# An antibody Fv against glutaredoxin-2

The binder covers a short strand of mitochondrial glutaredoxin-2 from Endopterygota, together with the neighboring helices and loops. This surface offers exposed backbone groups, hydrophobic side chains and several charged residues.

Target sequence: MSSKKLDLVKKLIESDFVVIFSKTFCPHCNVTKNIFEDIDQNFTAIELDRRKDCEEIQKVLKRITGARTVPRVFVNGVFIGGASDVKELYENGDLLKYLNNYNRT

Starting design: VH: DVQLVESGGGLVQPGGSRKLSCAASGFDFDEYDMHWVRQAPEKGLEWVAYISDEGDDKYYADTVKGRFTISRDNPKNTLFLQMTSLRSEDTAMYYCARDQQLVISTYGIMDVWGAGTTVTVSS VL: DIQLTQSPASLAVSLGQRVTISCRASESNSEDADKYMQWYQQKPGQPPKLLIYAALVLRSGVPARFSGSGSGTDFSLNIHPVEEDDIAMYFCQQSASFPITFGGGTKLEIK

A model of the two together, with the target as the first chain:
């Protein structure tokens, strides 16, 4: 495993309770951000299209999540899915359950 | 297609040796930690061994420590389990499994499994 | 070592019913213990298949009728509604510490 870029991605995932790997003009990413805003949950968005290492980070995201697509959403270090996964959790009321369960305080 | 295929099982006498292979395809094998897990006939699952992606970290269940060695050949996309001093209790289906880091800094989320190979230890 | 106790060991239910399978850990060393609990399904003659990781999160492609819950030392797998495709063994598994351990398994049958 390429340890340097993996370590960077792990640090980004650990930088906040909710971390969204995103691209600034991605419609699915914006829907996902709006879901977290709707439930008053702070998050950090990592805008990959604003980074020179975008492709390397997406390779690592593919390794650890199974896909390189955005968004990739993490709660307290746990990968919880992409846009459709988060939307389903939000619509069925389970998203708050995940946030409360993985809470760091 | 992500796939793991075990081979090298069969009948062996107590005290004997056997080397199992697991051929990986459809993913970058050298980027994944790997496991061996076994299942005795009509029994549950027992974790056997772990190896890191570079092969520099290894862990074993107490039941096999000192008798089994996990190893890998990354250029050949192959995982191995060298078994020695085999006992009747080692009779099982042996699975290889890929570790997926869906929770960062943890080990043991096994997202892809092979079909297994059977080792039978009998006199 | 963390020992996992599953209950029941087996059950038979009618199609459409709710099933709850329990898994209890012998110890919990942190408030994050739920991040390290997995559930696997093993259909007859097949290898195990990951259903749920981190106690709650469904693996991509797993039907929404499966759900996980619990924290600390007490965890559950829920199946509702039960379908014929769910005939399998179910195992909980912890990854909080080495050695990695599995529960004893629960056999689900349809009557």
């Amino acid at each position: 495993m390429s340890s340097k870029k993996l370590d960077l991605v792990k640090k980004l995932i650990e930088s906040d309770f909710v971390v969204i790997f995103s691209k600034t003009f991605c419609p699915h990413c914006n829907v996902t951000k709006n879901i977290f805003e709707d439930i008053d949950q702070n998050f950090t968005a990592i805008e990959l299209d604003r980074r020179k290492d975008c492709e390397e980070i997406q390779k690592v995201l593919k390794r650890i999540t199974g896909a390189r697509t955005v968004p990739r959403v993490f709660v307290n270090g746990v990968f919880i899915g992409g846009a459709s996964d988060v939307k389903e959790l939000y619509e069925n009321g389970d998203l708050l359950k995940y946030l409360n369960n993985y809470n760091r305080t | 297609d992500v796939q793991l295929v075990e081979s090298g099982g069969g009948l062996v006498q107590p005290g004997g040796s056997r080397k199992l292979s697991c051929a990986a395809s459809g993913f970058d094998f050298d980027e994944y930690d790997m496991h061996w897990v076994r299942q005795a006939p009509e029994k549950g699952l027992e974790w056997v061994a772990y190896i890191s992606d570079e092969g520099d970290d290894k862990y074993y269940a107490d039941t096999v420590k000192g008798r089994f060695t996990i190893s890998r050949d990354n250029p050949k996309n192959t995982l191995f389990l060298q078994m020695t001093s085999l006992r009747s209790e080692d009779t099982a289906m042996y699975y290889c499994a890929r570790d997926q880091q869906l929770v960062i800094s943890t080990y043991g989320i096994m997202d892809v499994w092979g079909a297994g190979t059977t080792v039978t230890v009998s006199s | 070592d963390i020992q996992l106790t599953q209950s029941p060991a087996s059950l038979a239910v009618s199609l459409g019913q709710r099933v709850t399978i329990s898994c209890r850990a012998s110890e919990s060393n942190s408030e994050d213990a739920d991040k390290y609990m997995q559930w696997y399904q093993q259909k007859p003659g097949q290898p195990p298949k990951l259903l749920i990781y981190a106690a709650l999160v469904l693996r991509s492609g797993v039907p929404a009728r499966f759900s996980g819950s619990g924290s600390g030392t007490d965890f559950s797998l829920n199946i509702h509604p039960v379908e014929e495709d769910d005939i399998a063994m179910y195992f909980c598994q912890q990854s909080a510490s080495f050695p990695i351990t599995f529960g004893g398994g629960t056999k689900l049958e349809i009557k």

Binder residues are marked HC (heavy chain) or LC (light chain), and numbering is sequential along each chain. All structures and binding outcomes here are computational estimates, and none has been measured. Each round modifies the best design so far and is compared with it.

## Round 1

Mutating HC L to F at position 102 increases predicted affinity and is carried forward. Both residues pack against target T65 and form a backbone hydrogen bond with target F79. The ring also reaches F79, which may add hydrophobic burial, although that contact does not recur consistently.

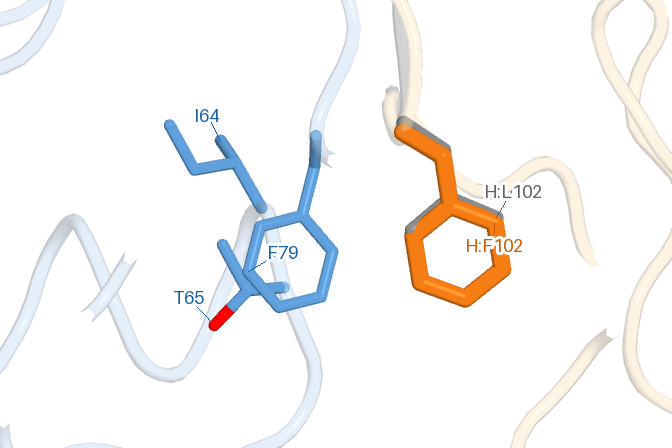
HC L to F at position 102, with the old side chain gray, the new one orange, and target I64, T65 and F79 blue. Throughout, dashed lines are the polar contacts of just the one model drawn; the text counts only contacts that most of the models share.

## Round 2

LC E to P at position 31 and D to N at position 32 are together predicted to stabilize the complex, and both are kept. LC P31 still only grazes target R104, while LC N32 now rests against target T105. Removing two negative charges or stiffening the loop may help, but neither mutation can be credited alone.

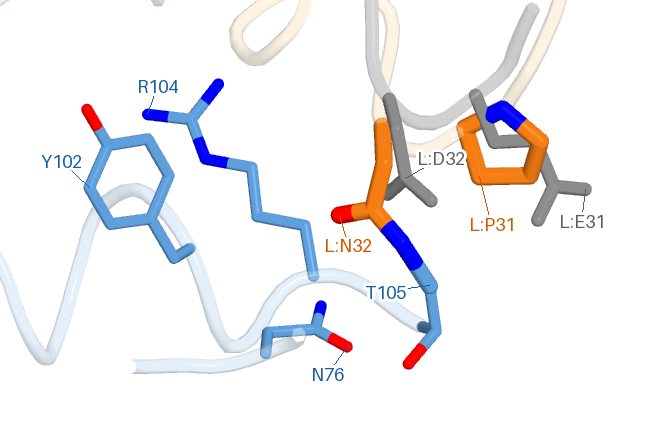
LC E to P at position 31 and D to N at position 32, near target R104 and T105.

## Round 3

LC P to K at position 31, N to Y at position 32 and Y to M at position 53 are predicted to diminish binding sharply. The old residues touch target R104, T105 and the F79 backbone, respectively. The variant cannot be placed reliably, so the cause remains unresolved.

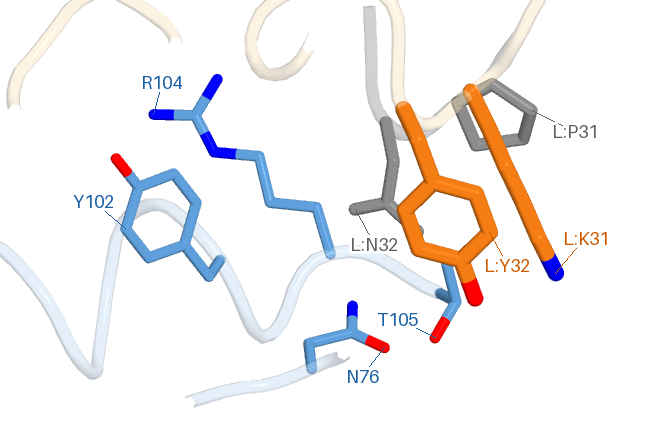
LC P to K at position 31 and N to Y at position 32, overlaid on the earlier pose beside target R104 and T105.

## Round 4

With HC F to I at position 102, predicted affinity decreases greatly. Isoleucine keeps the backbone bond to target F79 and packs against that residue, but loses target T65. Since leucine also reaches T65, the likely problem is isoleucine's shape, which branches closer to the backbone.

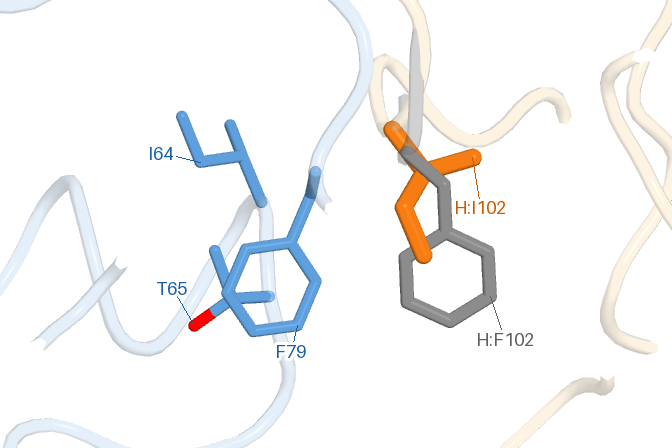
HC F to I at position 102, with target I64, T65 and F79.

## Round 5

LC A to Y at position 54 is predicted to destabilize the complex severely. Alanine nestles against target V78 and Y102, and its backbone hydrogen-bonds to the latter. No dependable arrangement emerges with tyrosine, suggesting too little room for a ring.

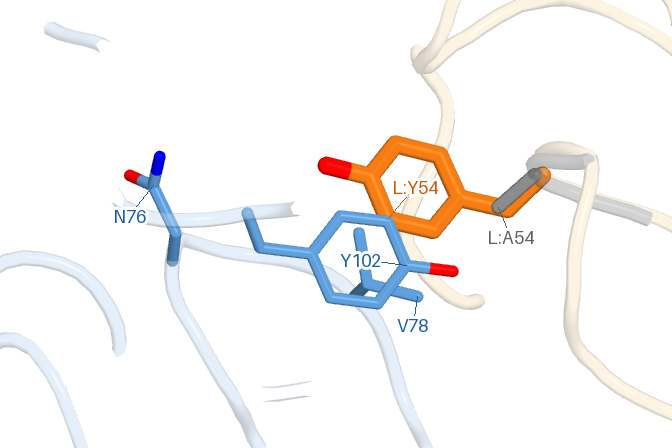
LC A to Y at position 54, overlaid on the earlier pose beside target V78 and Y102.

## Round 6

Combining HC Y to W at position 50 with LC L to V at position 56 greatly decreases predicted affinity. HC position 50 makes no lasting target contact either way, and LC V56 retains leucine's contacts with target Y98, N101 and Y102. A salt bridge from LC D34 to target R104 disappears, but the contacts do not clearly explain so large a drop.

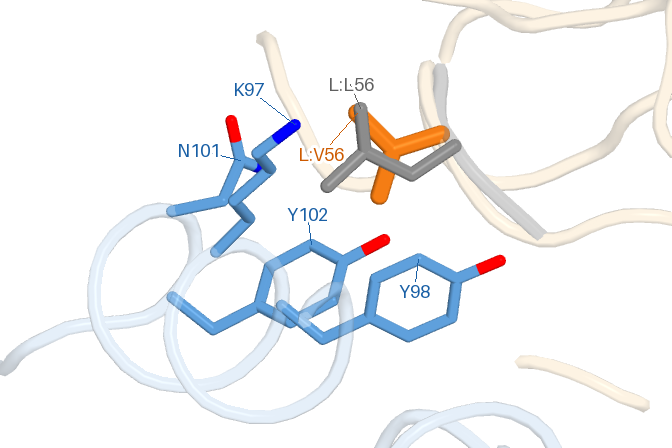
LC L to V at position 56, with target Y98, N101 and Y102.

## Round 7

HC V to H at position 103 and LC K to H at position 35 are predicted to diminish binding strongly. Both original residues lean on target V78, and the lysine hydrogen-bonds to the target N76 backbone. Histidines may fit this shared site poorly, though the variant's placement is too uncertain to tell.

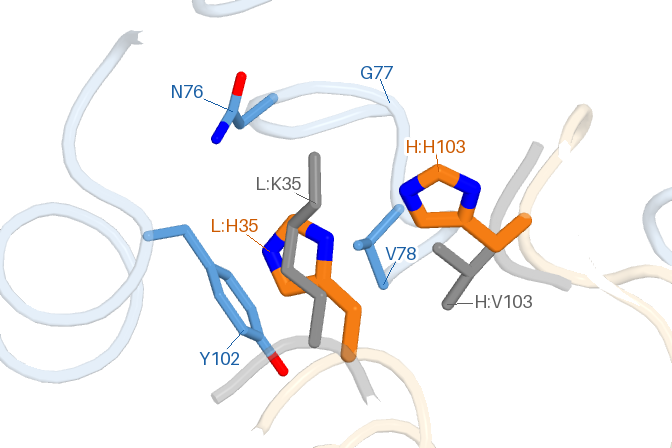
HC V to H at position 103 and LC K to H at position 35, near target N76 and V78.

## Round 8

HC F to Y at position 102 leaves predicted affinity about the same, so phenylalanine stays. Tyrosine preserves the packing against target T65 and the backbone bond to target F79. Its hydroxyl appears to be tolerated without adding anything useful.

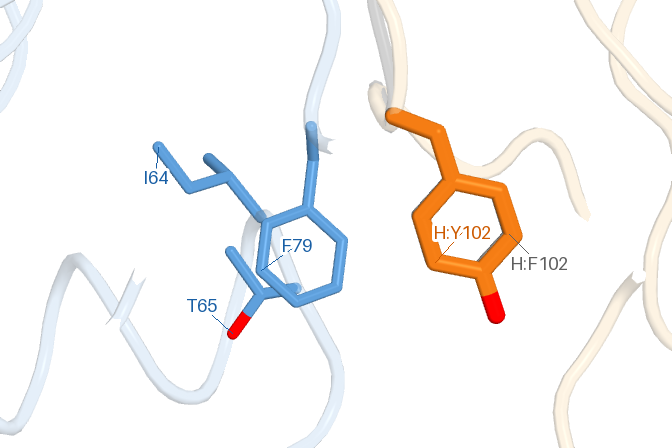
HC F to Y at position 102, with target I64, T65 and F79.

## Round 9

HC S to N at position 105 is predicted to boost binding and is retained. Serine only brushes target K10, whereas asparagine hydrogen-bonds to target K10 and E14. Its longer side chain can both accept and donate hydrogen bonds, which plausibly suits this oppositely charged pair. HC Q101 also gains a bond to target K10, while LC D34 loses its salt bridge to target R104.

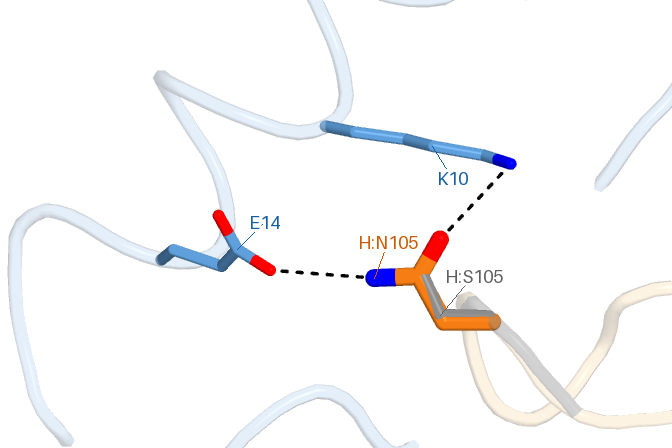
HC S to N at position 105, with target K10 and E14.

## Round 10

Three HC mutations, Y to F at position 32, D to E at position 57 and Y to R at position 107, increase predicted affinity, and all are kept. HC position 32 still just skims target R63, and the other two have no persistent target contact before or after. The contacts leave this gain unexplained.

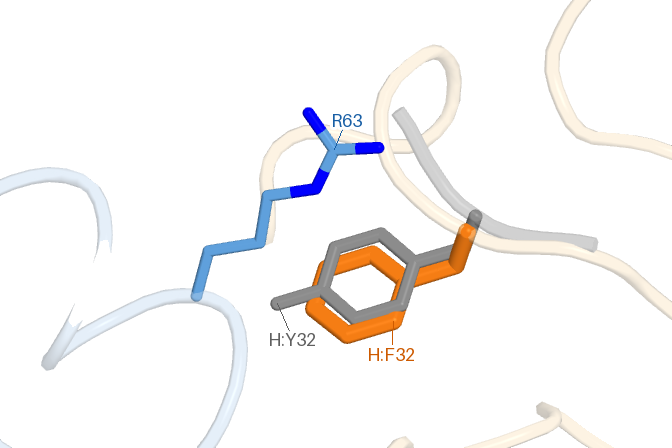
HC Y to F at position 32, beside target R63.

## Round 11

HC D to Y at position 56, with LC N to I at position 32 and LC L to R at position 56, is predicted to destabilize the complex greatly. The HC site still makes no regular contact, and LC R56 keeps leucine's partners. LC I32 gives up faint contacts around target T105, and LC S71 loses its hydrogen bond to target R104. Placing a charge against target Y98 and Y102 may also be costly.

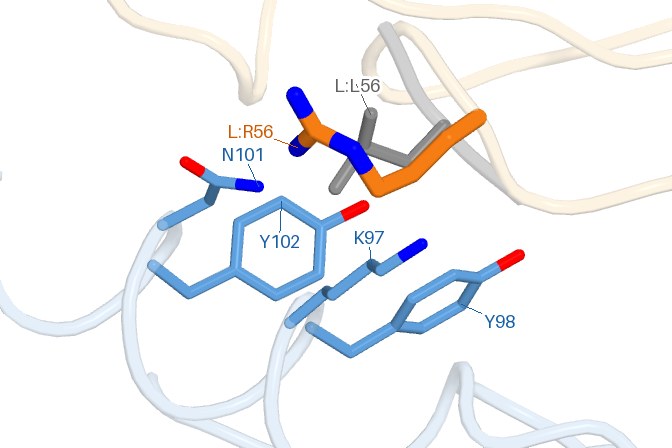
LC L to R at position 56, with target Y98, N101 and Y102.

## Round 12

Changing LC A to L at position 54 sharply decreases predicted affinity. Alanine's fit against target V78 and Y102 gives way to a complex that cannot be modelled confidently. Aliphatic and aromatic replacements now fare alike, pointing to a size limit.

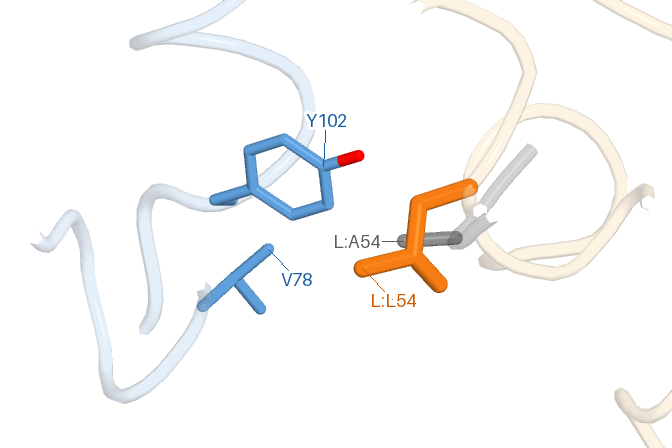
LC A to L at position 54, overlaid on the earlier pose beside target V78 and Y102.

## Round 13

HC V to H at position 103, paired with LC K to L at position 35, is predicted to diminish binding severely. Histidine still touches target V78, but leucine moves to target Y102 and cannot supply lysine's hydrogen bond to the target N76 backbone. HC N105 also loses its bond to target K10. As in round 7, either mutation could be responsible.

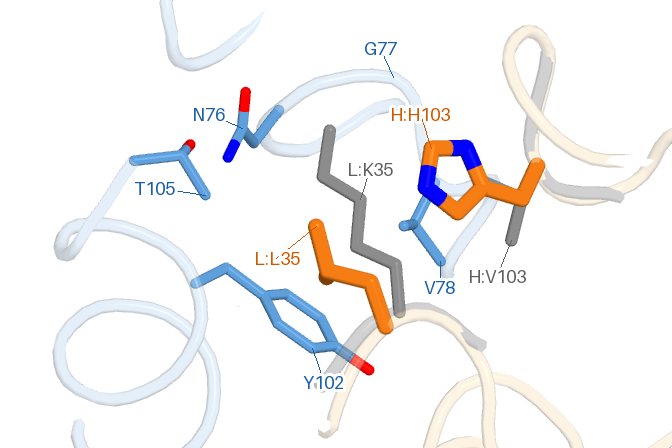
HC V to H at position 103 and LC K to L at position 35, near target N76, V78 and Y102.

## Round 14

With LC V to Y at position 57, predicted affinity decreases steeply. Valine lies against target I80, Y98 and Y102, whereas tyrosine trades Y102 for target V78. LC A54 also stops packing against target Y102, suggesting that the larger ring disturbs its neighbor's fit.

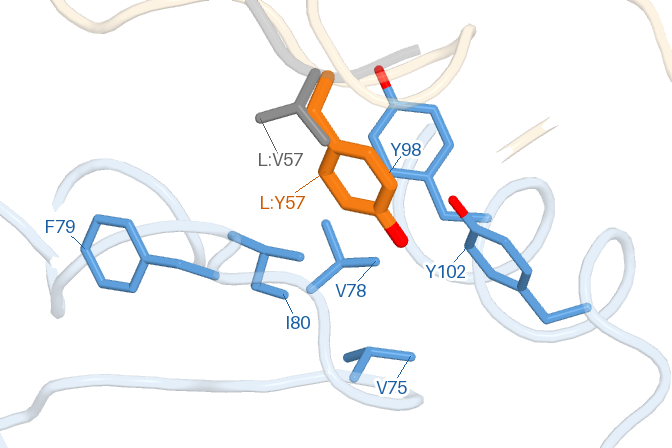
LC V to Y at position 57, with target V78, I80, Y98 and Y102.

## Round 15

HC E to D at position 31, HC F to Y at position 32 and LC N to D at position 32 are predicted to destabilize the complex. HC D31 keeps its contacts with target R63 and adds target M1, HC Y32 remains peripheral, and LC D32 gains a hydrogen bond to target T105. LC S71 loses its bond to target R104. Two mutations reverse parts of earlier gains, but their separate effects are unknown.

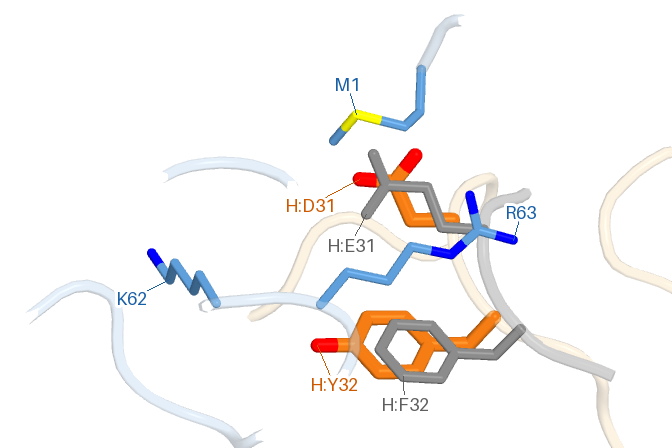
HC E to D at position 31 and F to Y at position 32, near target M1, K62 and R63.

## Round 16

HC E to M at position 54 leaves predicted binding essentially unchanged and is not adopted. Neither side chain engages the target steadily, which may explain why removing the charge matters little.

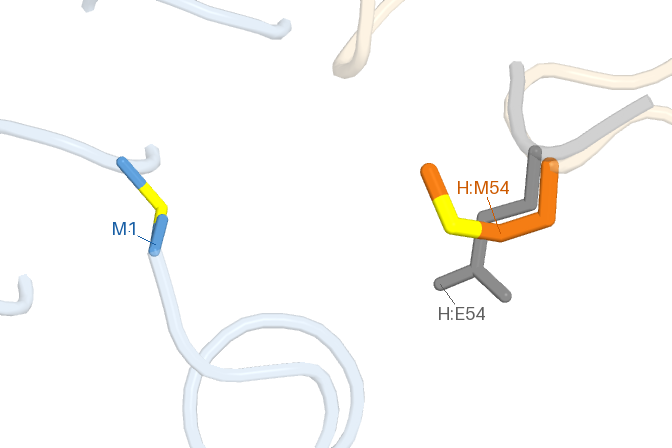
HC E to M at position 54, with target M1.

## Round 17

LC Y to M at position 53 and L to R at position 56 greatly decrease predicted affinity, and no trustworthy binding geometry emerges. Methionine lacks tyrosine's hydroxyl for bonding to the target F79 backbone, while arginine brings charge where leucine meets target Y98 and Y102. Both appear in earlier unfavorable combinations, but neither is tested alone.

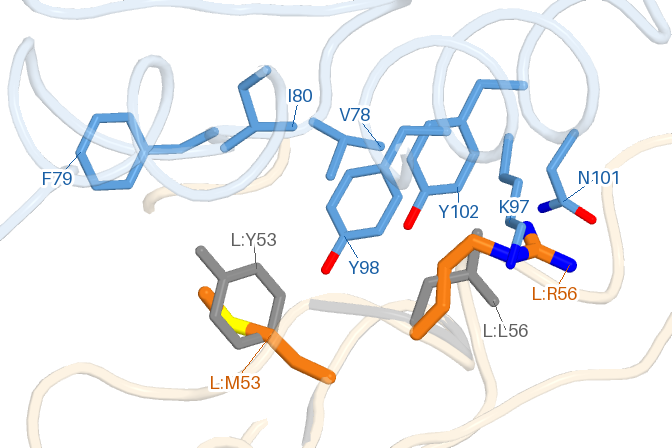
LC Y to M at position 53 and L to R at position 56, overlaid on the earlier pose beside target F79, Y98 and Y102.

## What the target wants from a binder

The best design comes from round 10 and also carries the mutations of rounds 1, 2 and 9. Its predicted affinity is far above that of the starting design, and its interface is modelled with confidence.

Final design: VH: DVQLVESGGGLVQPGGSRKLSCAASGFDFDEFDMHWVRQAPEKGLEWVAYISDEGDEKYYADTVKGRFTISRDNPKNTLFLQMTSLRSEDTAMYYCARDQQFVINTRGIMDVWGAGTTVTVSS VL: DIQLTQSPASLAVSLGQRVTISCRASESNSPNADKYMQWYQQKPGQPPKLLIYAALVLRSGVPARFSGSGSGTDFSLNIHPVEEDDIAMYFCQQSASFPITFGGGTKLEIK

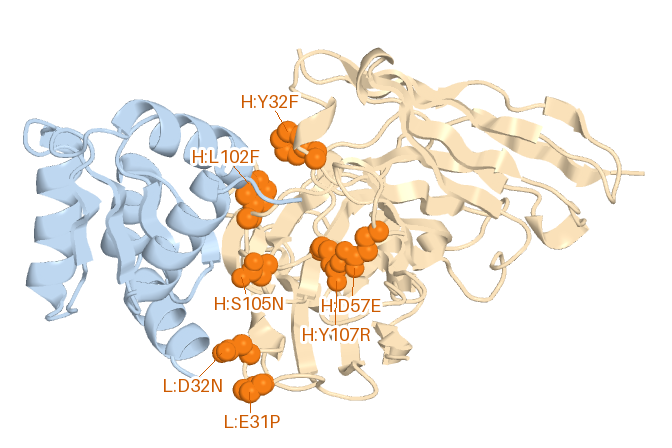
The final complex, with the target pale blue, the binder pale orange, and side chains that differ from the start as orange spheres.

The predictions favor an HC loop that pairs with the target backbone, through HC F102 to target F79 and HC I104 to target G77. HC position 102 does best with an aromatic ring that reaches target T65, and HC position 105 with an amide that bridges target K10 and E14.

Around target V78, I80, Y98 and Y102, they favor compact nonpolar side chains, most clearly LC A54 and V57. Keeping nonpolar HC V103 and LC L56, along with the hydrogen-bond donors LC K35 and Y53, also looks preferable, although that evidence comes only from combined mutations.

The clearest changes to avoid, according to the predictions, are isoleucine at HC position 102 and added bulk at LC positions 54 and 57.